Sequence edits to a minibinder modelled against a Halobellus HPr family protein

The starting design was a 67-residue helical minibinder that had no reliably defined position on its target, an HPr family phosphocarrier protein from Halobellus. All structures and binding outcomes described here were predicted from modelled interfaces, and none was measured.

Target sequence: MQPEQVASLPSNGGTTDPGGRRFTIASAELASEMATAEGSVVVHHETGLHARPASKFVQTASQFESEIQIRKDGEEANAKSSIAVISLGVGPGEEIQITAEGDDSEAAIERLVELVESDFELDS

Starting binder sequence: PPPLSEEERRERMANIGHEALREGLYLAIENGEEVTEEIIEKIVEKQKKRYPKYAEKADELRREFLQ

Predicted structure:
């Protein structure tokens, strides 16, 4: 019960300074580091991650609420965007890193890595 | 006709990748996404690094999607 509990506040005592709470900033940063996951996998499909493999990858990634990124050679692409994934230019035999941030991040990574490891469809 | 040489087989693999890229780009267009010059050139640069003889296919890709 502290309706205005702000006894007007010392700029540094505390929690209530109108503009100076460092602990508030630290708390926000901790929240932004919640659930993350990542995995690495080689794309063996002879088309690379372009035509149907890219479409299937994007559809699968879109089933998850996490933000999901693909990385290759220092470039990132939104795993839920077909154009972004195709533009990454992943060819056969190339390795990608997948990262996910969100409550379902571990499940997203497990599913996407399994999709890629299964070669979307065997072709060799 | 005689079997393909090793170089011809590698070029065949590059052609498979090229056709897959074309297919993916057409699918994106069908879904309402725009294929821009920036996107095409990014793809071309990456393919050239992977397939040194991709220059001819790069010109084909540009003609097909940018003109």
């Amino acid at each position: 019960m502290q309706p205005e509990q702000v006894a007007s506040l010392p700029s540094n005592g505390g929690t209530t300074d109108p503009g100076g709470r460092r602990f508030t900033i630290a708390s926000a940063e901790l929240a932004s580091e919640m659930a993350t996951a990542e995995g690495s996998v080689v794309v063996h499909h002879e088309t690379g991650l372009h035509a149907r493999p890219a479409s299937k990858f994007v559809q699968t990634a879109s089933q998850f609420e996490s933000e999901i990124q693909i990385r290759k050679d220092g470039e990132e692409a939104n795993a839920k965007s077909s154009i972004a994934v195709i533009s990454l230019g992943v060819g056969p035999g190339e390795e990608i890193q997948i990262t996910a941030e969100g409550d379902d991040s571990e499940a997203a990574i497990e599913r996407l890595v399994e999709l890629v490891e299964s070669d979307f469809e065997l072709d060799s | 006709p005689p079997p393909l040489s090793e170089e011809e087989r590698r070029e065949r693999m590059a052609n498979i990748g090229h056709e897959a890229l074309r297919e993916g780009l057409y699918l994106a267009i069908e879904n309402g996404e725009e294929v821009t010059e920036e996107i095409i050139e990014k793809i071309v640069e990456k393919q050239k690094k992977r397939y040194p003889k991709y220059a001819e296919k790069a010109d084909e890709l540009r003609r097909e999607f940018l003109q």

Each variant was built from, and compared with, the best design up to that point, called the reference. Edits always refer to the binder.

The first variant carried E33T, in the loop after the binder's first helix. With the starting design unplaced, E33 had no assignable contacts. Carrying E33T, the binder was predicted to bind worse than the reference, and the edit was dropped. Threonine is shorter than glutamate and uncharged, but this variant could not be placed reliably either, so no contact explained the decline.

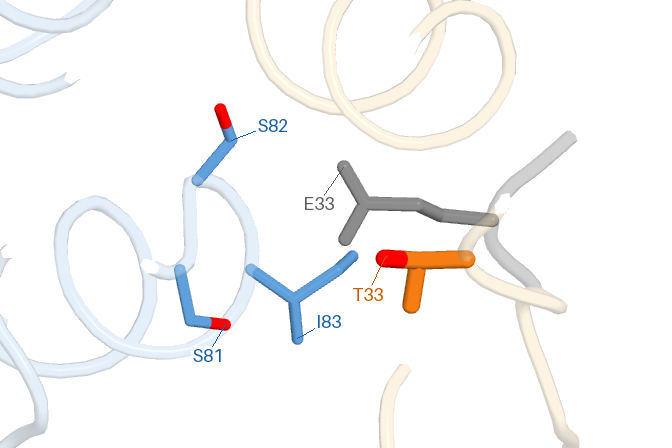
E33T is shown near target S81, S82 and I83, with the old side chain gray, the new one orange and target residues blue. Dashes in these pictures mark polar contacts in a single prediction; the text counts only contacts that most of the models share.

L27M in the first helix was combined with R50K in the second, and neither original residue had known partners. According to the prediction, the pair made the binder better at holding the target, and this variant became the reference. It adopted a defined pose, with M27 against target A51 and S55. Binder K50 formed a salt bridge with target E94 and a hydrogen bond to the backbone of G89, although it also lay near the like-charged K72. A flexible nonpolar side chain and a charge pair plausibly suited these sites, but their contributions were not separated.

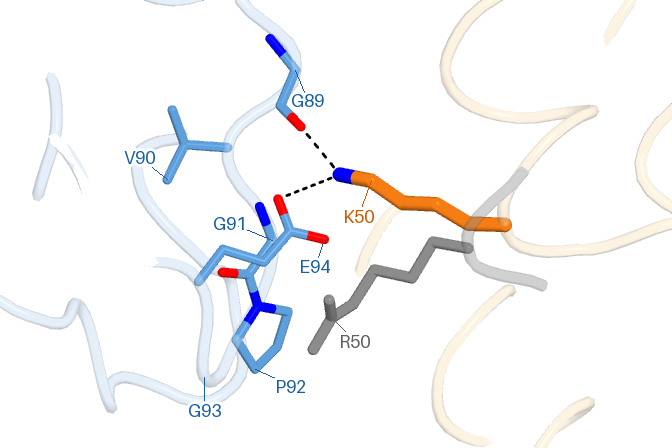
R50K is shown with target residues G89 through E94.

E23V replaced a first-helix glutamate that rested against target A51. Predicted binding after E23V was about unchanged, and the edit was not kept. V23 also rested against A51, and binder K50 was no longer close to target K72. The contact with alanine appeared to need only a little hydrocarbon surface, which either side chain could supply.

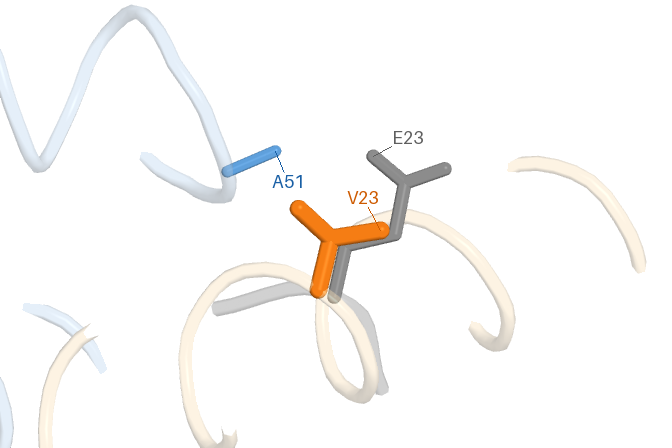
E23V is shown beside target A51.

E56Y changed a third-helix residue that had no persistent contact with the target. Put simply, the edit was predicted to make the binder stick more tightly, and it entered the reference. Y56 had no persistent contact either. Elsewhere, binder K46 gained a hydrogen bond to the backbone of target L88 and lost its contact with S87. The benefit may have been indirect, through a shift in how the helices sat, but the contacts did not establish this.

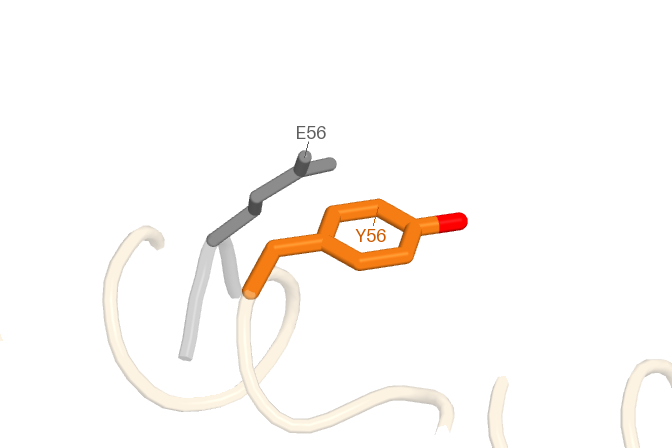
E56Y is shown, with no target residue near enough to be drawn.

K50R restored arginine where lysine had bonded to target E94 and the G89 backbone. With the reference as the baseline, the edit left predicted affinity about level, and lysine was retained. R50 made both interactions and approached target K72, while binder K42 gained contact with target E75. Either long, positive side chain therefore seemed adequate here, which suggested that R50K alone did not account for the earlier gain.

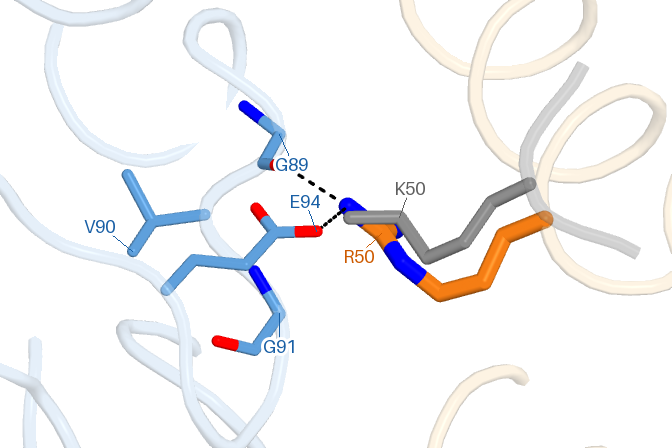
K50R is shown with target G89, V90, G91 and E94.

The next variant combined E33I, I39L and I43Y. In the reference, binder E33 hydrogen-bonded to target S82 and the backbone of I83 and lay against both residues. In the second helix, I39 contacted target I83 and I43 contacted S87. This variant was predicted to be a far weaker binder than the reference and was discarded. It no longer had a dependable pose. Isoleucine could not reproduce the glutamate's side-chain hydrogen bonds, and tyrosine may have crowded S87, but no single edit could be blamed.

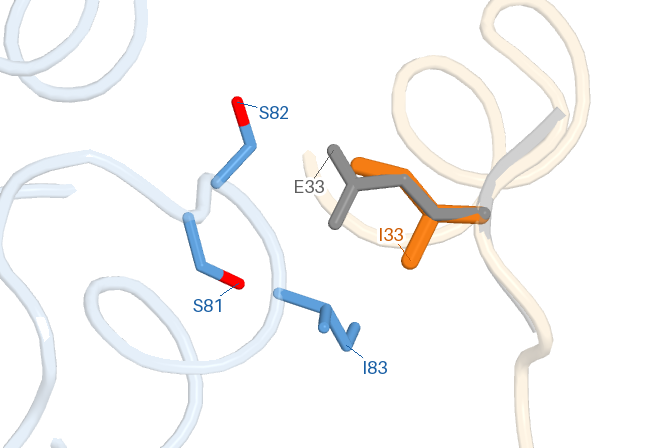
E33I is shown with target S81, S82 and I83, with the variant superimposed on the earlier design's pose.

K46R and K50R were then made together with Q67N. Binder K46, in the second helix, formed a salt bridge with target E75, lay against L88 and hydrogen-bonded to its backbone. K50 engaged target E94 and G89, and the terminal Q67 had no lasting partner. Carrying these edits, the binder was predicted to bind worse than the reference, which stayed in place. R46 kept the lysine's interactions but came near target K72, R50 kept its salt bridge but lost the G89 hydrogen bond, and N67 stayed out of contact. Since K50R alone had been neutral, the cost may have come from repulsion at R46 or from fitting two bulky arginines on neighbouring helical turns. An effect of Q67N was not excluded.

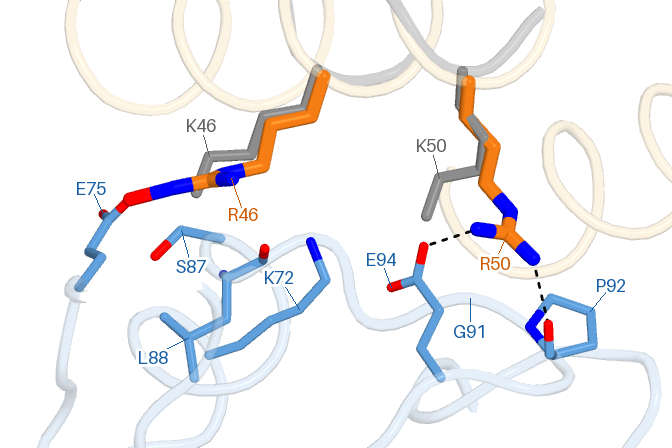
K46R and K50R are shown with nearby target residues, including K72, E75, L88 and E94.

G24L introduced a side chain at a first-helix glycine that only grazed target A51 and I86. According to the prediction, the edit made the binder far worse at holding the target, and it was rejected. The model could no longer place the binder with confidence. The light contact at G24 probably reflected a helix lying close to the target, with no room for leucine.

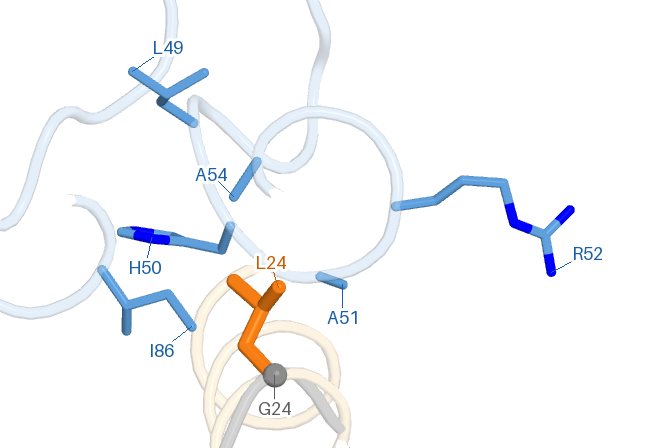
G24L is shown among target residues including H50, A51 and I86, with the variant superimposed on the earlier design's pose.

E33Y was paired with K46Y, replacing the glutamate bonded to target S82 and I83 and the lysine bonded to target E75 and L88. Predicted binding after these edits was greatly reduced, and neither was kept. No reliable pose remained. Aromatic rings probably could not replace the charged, hydrogen-bonding groups at these sites, although the loss could not be divided between them.

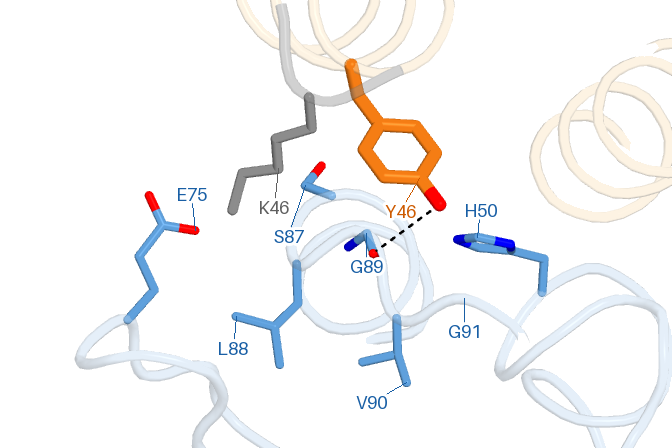
K46Y is shown with nearby target residues, including E75, S87 and L88.

Another variant carried M13Q, E33Y and E34V. Binder M13, in the first helix, lay against target E46 and P92, E33 held its bonds to S82 and I83, and the adjacent loop residue E34 brushed I83. Put simply, the binder was predicted to stick much less tightly, and the reference was unchanged. Its placement was again uncertain. Every variant lacking E33 had fared worse, consistent with a need for its hydrogen bonds, though the other two edits may also have contributed here.

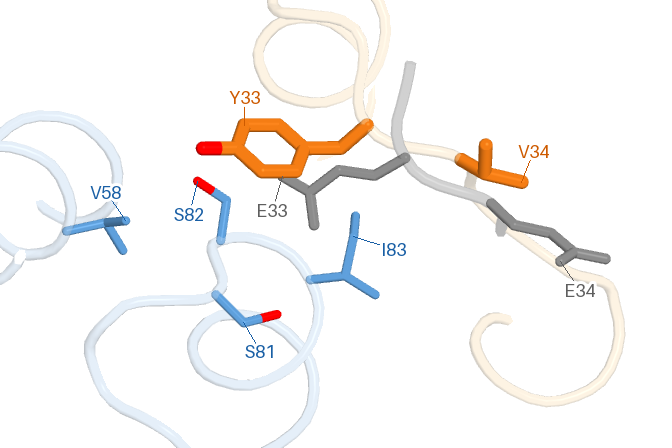
E33Y and E34V are shown with target V58, S81, S82 and I83.

L25I altered a first-helix leucine in marginal contact with target I83 and I86. With the reference as the baseline, the edit raised predicted affinity, and it was carried forward. I25 touched the same residues just as lightly, so the contacts did not explain the gain. Branching nearer the backbone may have fitted this nonpolar patch or the binder's own core better.

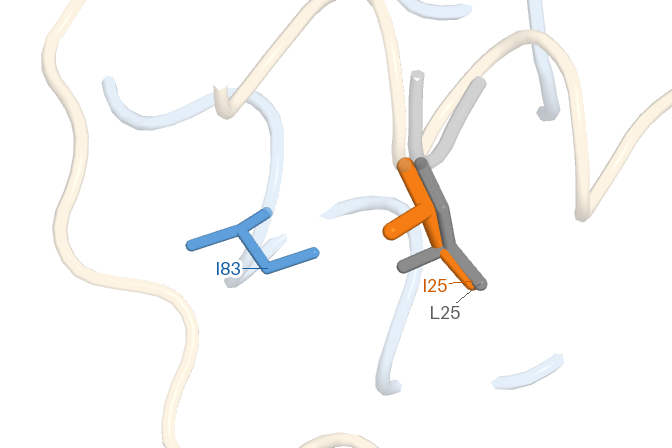
L25I is shown beside target I83.

V35L and K50V changed a loop valine resting on target I83 and the lysine bonded to target E94 and G89. This variant was predicted to be a much weaker binder than the reference and was set aside. It had no well-defined pose. Unlike arginine, valine at position 50 could supply neither the salt bridge nor the side-chain hydrogen bond. That was a likely cause, although V35L was not tested alone.

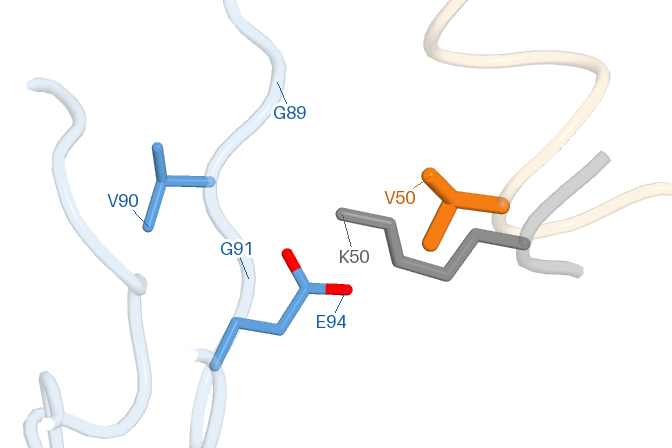
K50V is shown with target G89, V90, G91 and E94.

G17I, E23I and V35Y were introduced together. Binder G17, in the first helix, had no stable contact, while E23 lay against target A51 and V35 against I83. Carrying all three, the binder was predicted to bind better than the reference and replaced it. I17 reached target T47, H50 and P92, and I23 and Y35 kept their predecessors' partners. Filling the space beside the target's loops with a nonpolar side chain was a plausible explanation, but no variant isolated G17I.

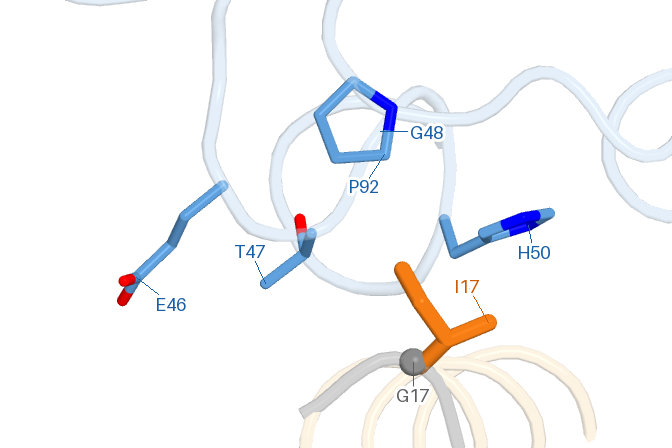
G17I is shown with target E46, T47, G48, H50 and P92.

L21Y enlarged a first-helix residue that lay against target H50. According to the prediction, the edit made the binder worse at holding the target, and it was not adopted. Y21 still met H50, as binder A20 now did, but I17 lost contact with target P92. The larger ring may have nudged the helix out of its favored position.

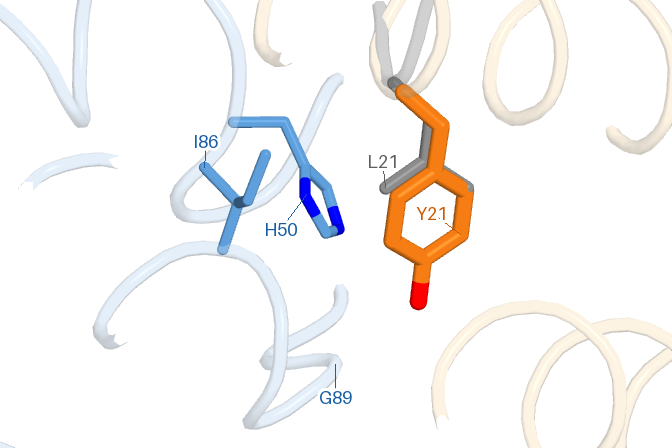
L21Y is shown with target H50, I86 and G89.

L21I, at the same contact with target H50, was combined with R10E and E37R, charge reversals in the first and second helices at residues without steady target partners. Predicted binding after these edits was improved, and all three entered the reference. I21 stayed against H50, E10 and R37 remained out of contact, and binder K42 gained contact with target E75. A compact aliphatic residue may have suited position 21 better than a ring, but the gain could also have come from the redistributed charge.

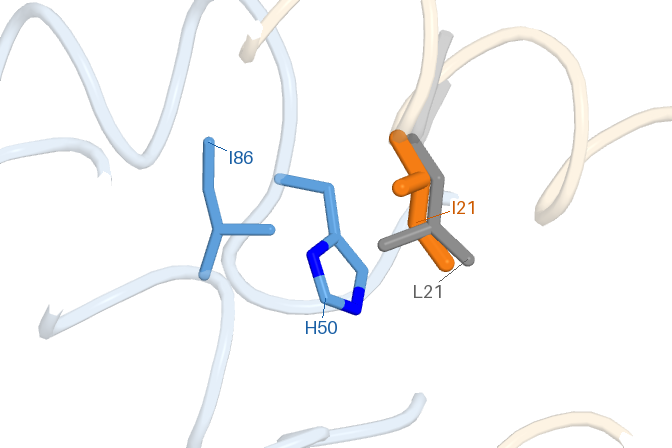
L21I is shown with target H50 and I86.

A20I, G24A and I25V were made together in the first helix. Binder A20 lay against target T47 and shared a backbone-to-backbone hydrogen bond with A51, G24 skimmed A51 and I86, and I25 now rested on I83. Put simply, the edits were predicted to make the binder stick far less tightly, and they were discarded. The binder lost its defined placement. As suspected for G24L, added bulk at position 20 or 24 may have pushed the helix away from the target, while valine may have offered I83 less surface. These effects were not separated.

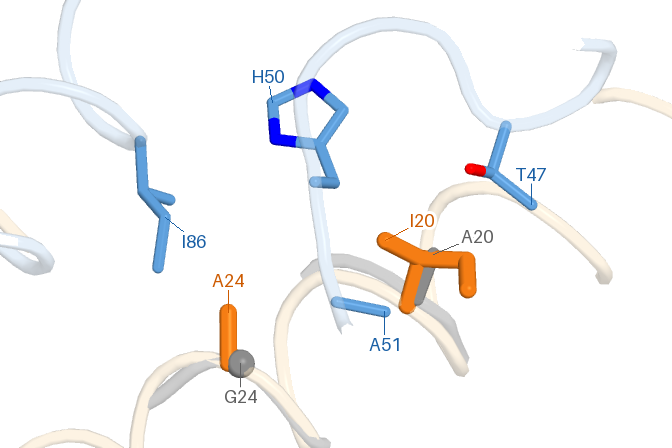
A20I and G24A are shown with target T47, H50, A51 and I86, with the variant superimposed on the earlier design's pose.

The best design overall carried R10E, G17I, L21I, E23I, L25I, L27M, V35Y, E37R, R50K and E56Y. It had a confidently modelled interface and was predicted to bind far better than the starting design.

Final binder sequence: PPPLSEEEREERMANIIHEAIRIGIYMAIENGEEYTREIIEKIVEKQKKKYPKYAYKADELRREFLQ

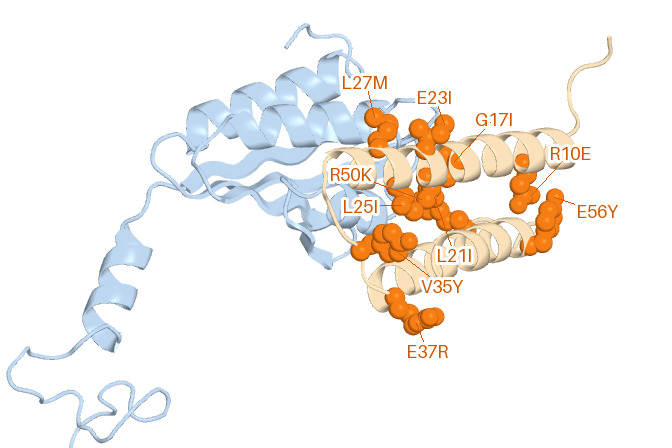
The final complex is shown with the target in pale blue, the binder in pale orange and side chains that differ from the start as orange spheres.

Taken together, the predictions favored a largely nonpolar first helix lying close to the target. Binder I17 covered target T47 and P92, I21 met H50, and I23 and M27 lay against A51, with M27 also reaching R52. Small residues were favored at binder positions 20 and 24, where the backbones came close. Target I83 was surrounded by binder I25, A28, Y35 and I39, while I39 and I43 covered S87.

Polar interactions flanked this surface. The predictions favored glutamate at binder position 33, which in the final design hydrogen-bonded to target S81 and S82 and to the backbone of S82 and I83. They also favored long, positive side chains on the second helix, with K42 and K46 paired with target E75 and K50 with E94, supported by hydrogen bonds along target S87 to G89. Changes to avoid, on the same modelled evidence and partly from combined edits, were added bulk at positions 20 and 24, tyrosine at 21, arginine at both 46 and 50, and uncharged replacements for E33, K46 or K50.